The target is the HesB-like protein from Bacilli.

Target sequence: MKFSVTSEAAQWFIKELDLKPGGAVKIFTKIYGGIPTVYPSFFLGIAPGNKDDESTAKTVVDDITFYIESGNEWIVDNHDLTVEYNGQDVDYRFSD

Starting nanobody, numbered sequentially along the chain: QVQLVESGGGLVQAGGSLRLSCAASRRADRIRLSAWFRQAPGKEREFVAKITARLKVTTYGDSVKGRFTISRDNAEYLVYLQMDSLKPEDTAVYYCAASEYYFFGNPAEAYEYWGQGTQVTVSS

Predicted complex (target, then binder):
């Protein structure tokens, strides 16, 4: 499993969330339409995080820790996840 | 809890313009994302536009891009939708939505707060 954040996306989060060096961003799932393992309809939420939070899916970009909230790391079990900036908004893509 | 009230809807001729407003009450400082959705009779709710609270980064649905402009006034906790070059296909109930969280994409299910809607009718 691989979890990546591009520098452009990291800069967007730094500015929009007013993050300081050593700050953190938490990514979490919100599910609609059932249990994730049976009905994988979900969206990814974003919030300021705590770099001391445990997670099996962490990366550091531009001195900001990005991580998938504990209990939500299943989204990268079978796919790589990249967080990126598409020229208008932050976005994500899954890849095999 | 946040309460949202839309205003500015009405009847307008094709090619015309209309400006919708969305006022947020109590705890409006907690809002991170604001959006407009619309729903025509017999259709699913459609994303129109969203704006972030701090940097005012905007995203538009394909059907309105270039014609509609979302903006916000952080001092008054107001969100606007300027609708130009209106078409009969723009006829719908327009809803203001808000979230205390950022999220990727434009799923209506992600928004926690919704107004009651304002009718926009575009006649030929």
């Amino acid at each position: 499993m691989k979890f990546s954040v591009t520098s452009e996306a990291a800069q967007w989060f730094i500015k929009e969330l007013d993050l300081k060096p050593g700050g953190a961003v938490k990514i979490f799932t919100k599910i609609y339409g059932g249990i994730p393992t049976v009905y994988p309809s979900f969206f990814l939420g974003i919030a300021p995080g705590n770099k001391d939070d445990e997670s099996t899916a962490k990366t550091v970009v531009d001195d900001i820790t990005f991580y998938i909230e504990s209990g939500n790391e299943w989204i990268v079990d079978n796919h790589d996840l990249t967080v990126e900036y598409n020229g208008q908004d932050v976005d994500y893509r899954f890849s095999d | 809890q946040v309460q949202l009230v839309e205003s500015g809807g009405g009847l307008v001729q094709a090619g015309g313009s209309l400006r919708l407003s969305c006022a947020a009450s109590r705890r409006a400082d907690r809002i991170r994302l604001s959006a407009w959705f619309r729903q025509a009779p017999g259709k699913e709710r459609e994303f129109v536009a969203k704006i972030t609270a701090r940097l005012k980064v905007t995203t538009y649905g394909d059907s309105v891009k270039g014609r509609f402009t979302i903006s916000r006034d952080n001092a008054e906790y107001l969100v606007y939708l300027q609708m130009d070059s209106l078409k009969p296909e723009d006829t719908a109930v327009y809803y203001c939505a808000a979230s205390e969280y950022y999220f990727f994409g434009n799923p209506a299910e992600a928004y926690e707060y919704w107004g009651q809607g304002t009718q926009v009718t575009v006649s030929s």

All structures and binding outcomes here are predictions from modeled complexes, not measurements.

Problem: Does Leu55→Phe leave the starting nanobody's predicted affinity intact?

Solution: No, predicted affinity drops sharply. In the template, the best design so far, Leu55 of CDR2 rests against the target's helical Lys15 and Glu16, and its backbone hydrogen-bonds to Glu16. The mutant has no reliable pose, perhaps because a rigid ring fits this surface less well than leucine.

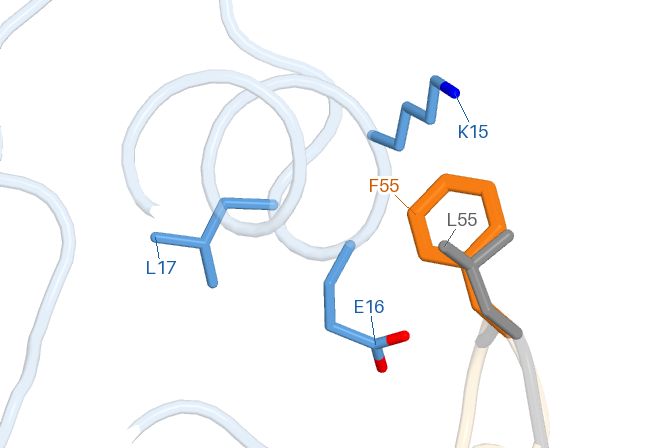
Leu55→Phe laid onto the template's pose near Lys15, Glu16 and Leu17, with the old side chain gray, the new one orange and target residues blue. These views use one predicted model apiece and draw its polar contacts as dashes; the description keeps to bonds found in a majority of the models.

Problem: Say whether Thr52→Asn is expected to hurt or help binding.

Solution: It is expected to hurt badly. Thr52, also in CDR2, touches the target's Trp12 and Glu16 and hydrogen-bonds to the latter. Asparagine is polar too, yet the mutant finds no convincing placement. Its longer reach may spoil the bond's geometry.

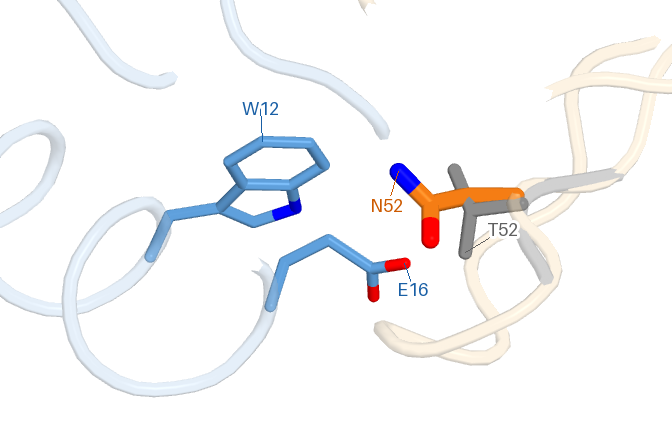
Thr52→Asn overlaid on the template's pose, with target Trp12 and Glu16.

Problem: Is Thr52→Ile likely to be harmful to binding?

Solution: Yes, likely very harmful. Isoleucine keeps threonine's branched shape but lacks the hydroxyl that can bond to the target's Glu16. The modeled complex becomes uncertain, suggesting that nonpolar packing cannot substitute.

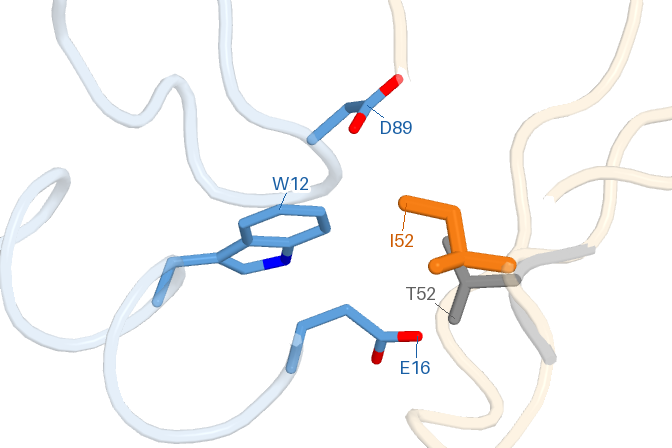
Thr52→Ile overlaid on the template's pose, with target Trp12, Glu16 and Asp89.

Problem: Does Thr52→Arg preserve the predicted affinity?

Solution: No, predicted affinity falls steeply. Arginine could in principle pair with the target's Glu16, but no dependable pose emerges. It is probably too long for the spot threonine fills beside Trp12.

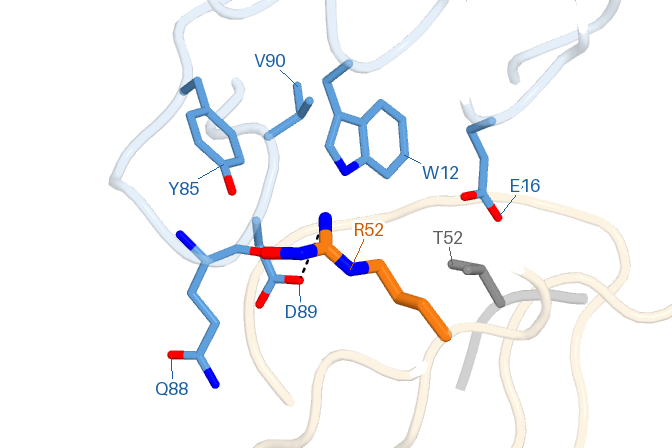
Thr52→Arg with target Trp12, Glu16, Tyr85, Gln88, Asp89 and Val90.

Problem: Say whether Phe104→Gly hurts or helps modeled binding.

Solution: It hurts modeled binding severely. Phe104 of CDR3 sits in a largely hydrophobic pocket formed by the target's Phe13, Leu44, Ile46, Val83, Val90, Asp91 and Tyr92, and makes a backbone hydrogen bond with Leu44. Glycine leaves nothing to fill the pocket, which likely explains why the mutant has no clear pose.

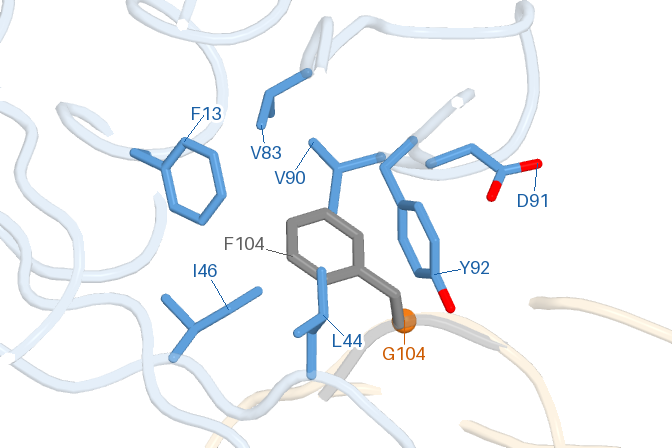
Phe104→Gly laid onto the template's pose among target Phe13, Leu44, Ile46, Val83, Val90, Asp91 and Tyr92.

Problem: Is Leu55→Asn likely to harm binding?

Solution: Yes, the predicted harm is large. Asparagine is close to leucine in size, but puts a polar amide where hydrocarbon lay against the target's Lys15 and Glu16. The mutant cannot be placed with confidence, so similar size is apparently not enough.

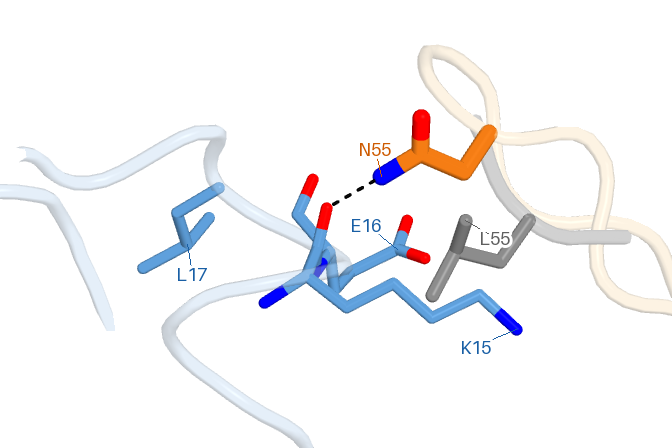
Leu55→Asn beside target Lys15, Glu16 and Leu17.

Problem: Does Phe104→Trp leave the computed affinity unchanged?

Solution: No, computed affinity increases. Tryptophan keeps the backbone bond to the target's Leu44 and the pocket contacts other than Phe13. It adds a hydrogen bond to the backbone of target Val90, presumably through the ring NH that phenylalanine lacks, and this may account for the gain.

Elsewhere, the binder's Leu55 and Val57 now touch target Trp12, and Val57 also meets target Asp89, which loses its salt bridge to the binder's Lys50. This mutant becomes the template.

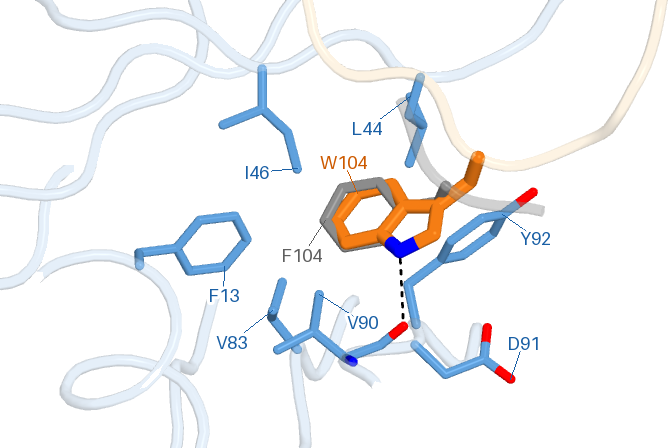
Phe104→Trp among target Phe13, Leu44, Ile46, Val83, Val90, Asp91 and Tyr92.

Problem: Say whether Thr52→Asn hurts or helps predicted binding in the Trp104 template.

Solution: It hurts predicted binding greatly. Thr52 still touches the target's Trp12 and bonds to Glu16, and asparagine again leaves the pose unresolved. The preference for threonine seems independent of which ring occupies position 104.

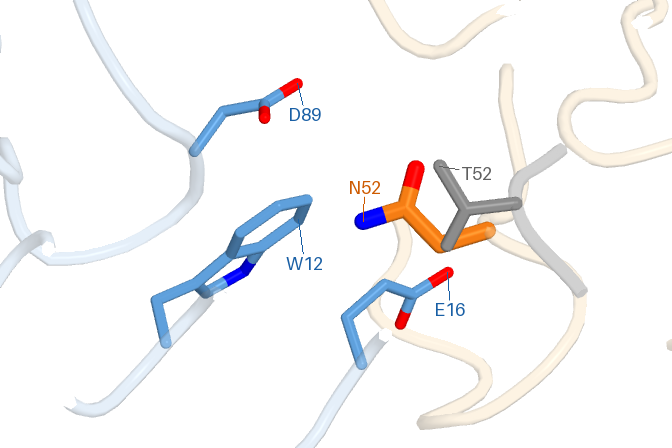
Thr52→Asn with target Trp12, Glu16 and Asp89.

Problem: Is Thr52→Lys likely to be harmful to binding?

Solution: Yes, likely highly harmful. Lysine trades the short hydrogen bond donor beside the target's Glu16 for a long, flexible, charged one, and no trustworthy complex results. As with arginine, opposite charge seems unable to make up for a poor fit.

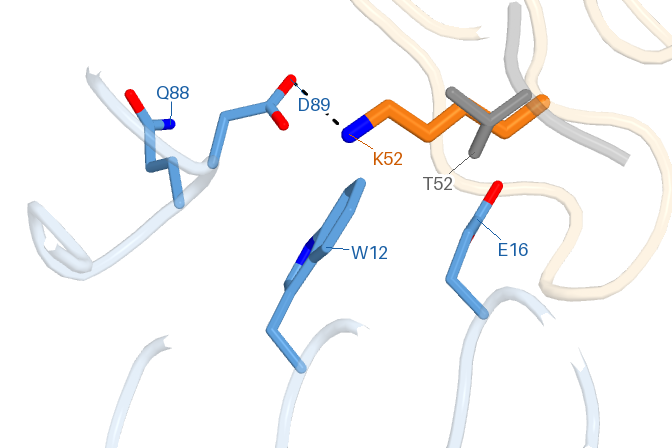
Thr52→Lys with target Trp12, Glu16, Gln88 and Asp89.

Problem: Does Leu55→Phe leave the Trp104 template's predicted affinity intact?

Solution: No, predicted affinity drops a long way. Leu55 now lies against the target's Trp12 as well as Lys15 and Glu16. Although phenylalanine might stack with a tryptophan, the pose is again doubtful, pointing to shape as a constraint.

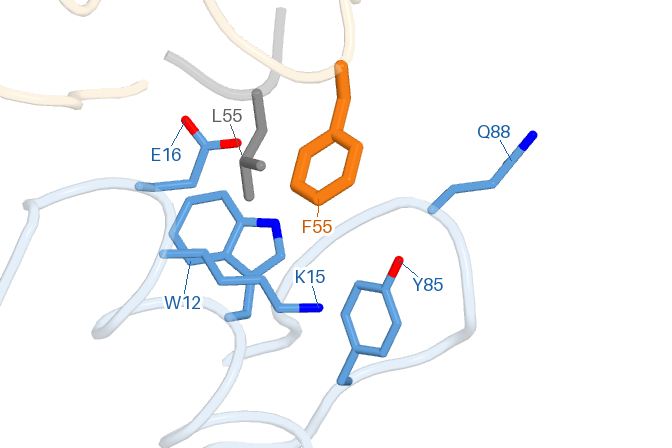
Leu55→Phe with target Trp12, Lys15, Glu16, Tyr85 and Gln88.

Problem: Say whether Ala110→Val is expected to hurt or help binding.

Solution: It is expected to hurt severely. Ala110 in CDR3 sets its methyl group against the target's Phe43, a strand residue. With valine there is no reliable binding mode, possibly because the branched side chain crowds that ring.

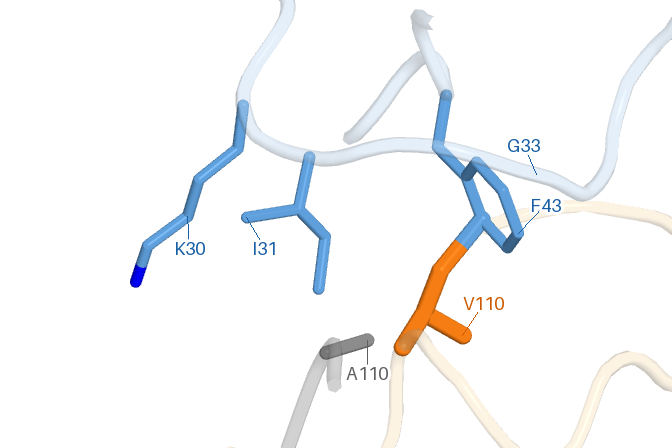
Ala110→Val with target Lys30, Ile31, Gly33 and Phe43.

Problem: Is Arg54→Phe likely to damage binding?

Solution: Yes, the predicted damage is large. Arg54 of CDR2 lies along the target's Glu16 and Asp18, bonding to Glu16 through its backbone. The mutant's placement is uncertain, and an uncharged ring plausibly suits this acidic patch poorly.

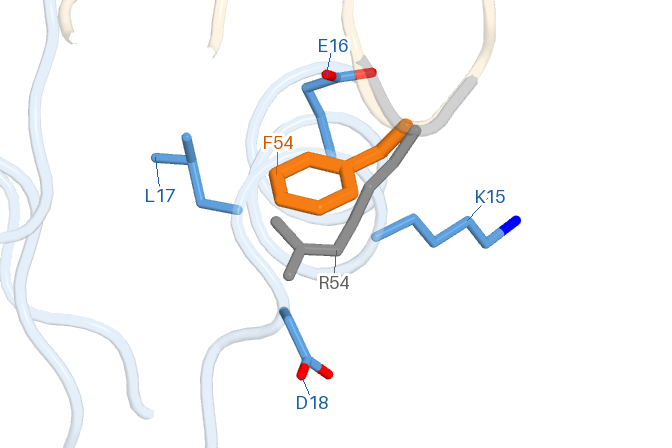
Arg54→Phe superimposed on the template's pose, with target Lys15, Glu16, Leu17 and Asp18.

Problem: Does Leu55→Ser maintain the modeled affinity?

Solution: No, modeled affinity drops, though less than with the other mutations here. Serine keeps the backbone bond to the target's Glu16 and adds another hydrogen bond to it, but gives up leucine's packing on Trp12, Lys15 and Glu16. That packing appears to be worth more than the new bond.

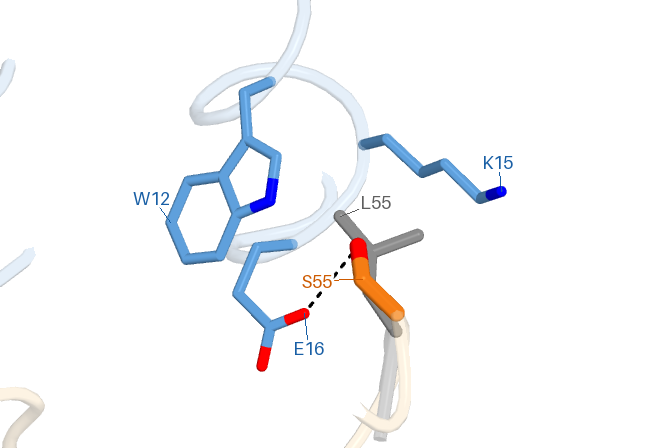
Leu55→Ser beside target Trp12, Lys15 and Glu16.

Problem: Say whether Trp104→Leu hurts or helps predicted binding.

Solution: It hurts predicted binding badly. Leucine is hydrophobic, but it is smaller than tryptophan and has no side-chain donor for the backbone of target Val90. No convincing pose remains. Since phenylalanine also supports a pose, the pocket seems to need a large aromatic ring.

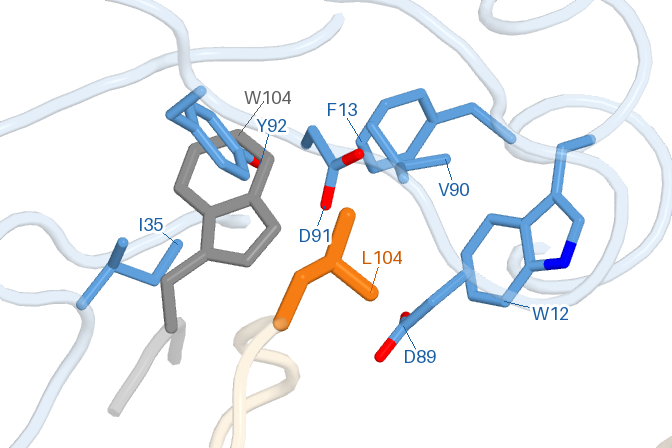
Trp104→Leu with target Trp12, Phe13, Ile35, Asp89, Val90, Asp91 and Tyr92.

Problem: Is Tyr102→Leu likely to be harmful to binding?

Solution: No, likely strongly beneficial. In the template, Tyr102 of CDR3 touches the target's Trp12, Ile46 and Val90 and hydrogen-bonds to Asp89. Leucine gives up Val90 and Asp89, keeps Trp12 and Ile46, and gains Leu17. The backbone bond with Ile46 survives. A compact nonpolar side chain probably fits better between the target's helix and strand. This mutant is the new template.

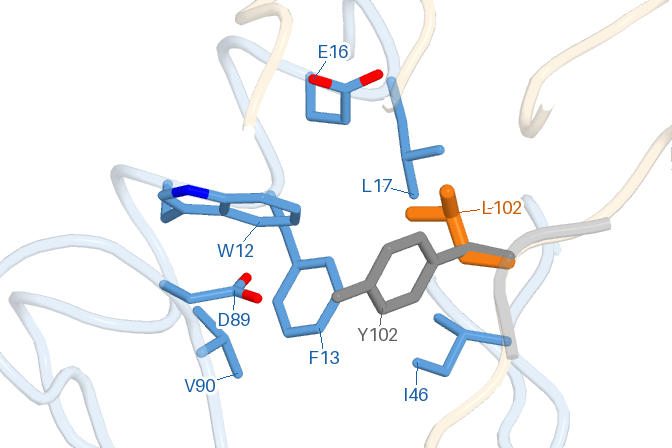
Tyr102→Leu with target Trp12, Phe13, Glu16, Leu17, Ile46, Asp89 and Val90.

Problem: Does Thr52→Ala leave the predicted affinity intact?

Solution: No, predicted affinity falls sharply. In this template, Thr52's only contact is its hydrogen bond to the target's Glu16. Alanine is too small to crowd anything, yet the pose becomes unreliable, which suggests the hydroxyl itself matters.

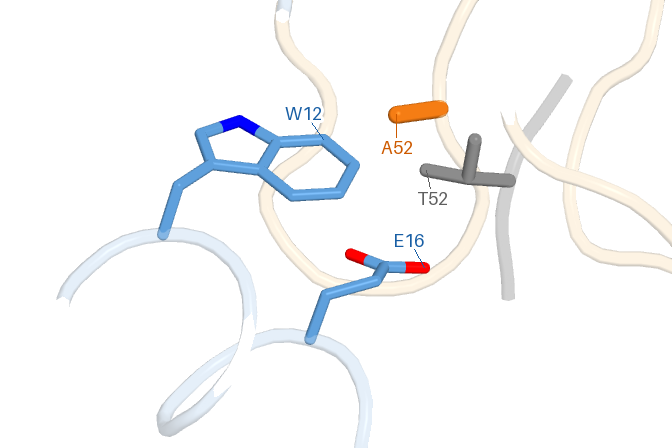
Thr52→Ala beside target Trp12 and Glu16.

Problem: Say whether Ala110→Gly hurts or helps computed binding.

Solution: It helps computed binding. Alanine rests on the target's Phe43, whereas glycine hardly reaches it, so the contacts do not explain the gain. Given the valine result, less bulk or more backbone freedom may let CDR3 settle better. The mutation is kept.

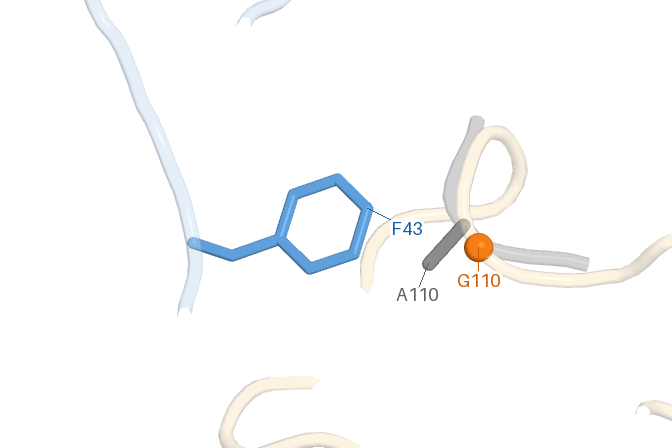
Ala110→Gly beside target Phe43.

The best design overall carries Phe104→Trp + Tyr102→Leu + Ala110→Gly. It has a confidently modeled interface and is predicted to bind far better than the starting nanobody.

Final sequence: QVQLVESGGGLVQAGGSLRLSCAASRRADRIRLSAWFRQAPGKEREFVAKITARLKVTTYGDSVKGRFTISRDNAEYLVYLQMDSLKPEDTAVYYCAASEYLFWGNPAEGYEYWGQGTQVTVSS

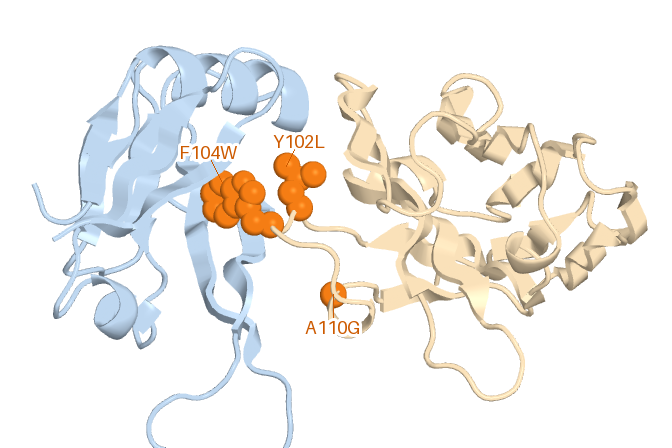
The final complex, with the target pale blue, the binder pale orange and side chains that differ from the start as orange spheres.

Against this target, the predictions favor a CDR3 that makes backbone hydrogen bonds with target Leu44 and Ile46 and anchors itself with nonpolar side chains. Binder position 104 wants a large aromatic, preferably tryptophan, which fills the pocket and bonds to the backbone of target Val90. Position 102 prefers leucine to tyrosine against target Trp12, Leu17 and Ile46, and position 110 does best as glycine. The binder's Tyr101 on target Phe28 and Phe103 on target Phe43 also contribute contacts, though neither is varied here.

In CDR2, the predictions favor keeping the residues gathered around target Glu16: Thr52 for its short hydroxyl side chain, Arg54 for its positive charge beside target Asp18, and Leu55 for its aliphatic packing. They argue against small or aliphatic residues at 104, added bulk at 110, longer or nonpolar side chains at 52, phenylalanine at 54 or 55, and polar replacements at 55.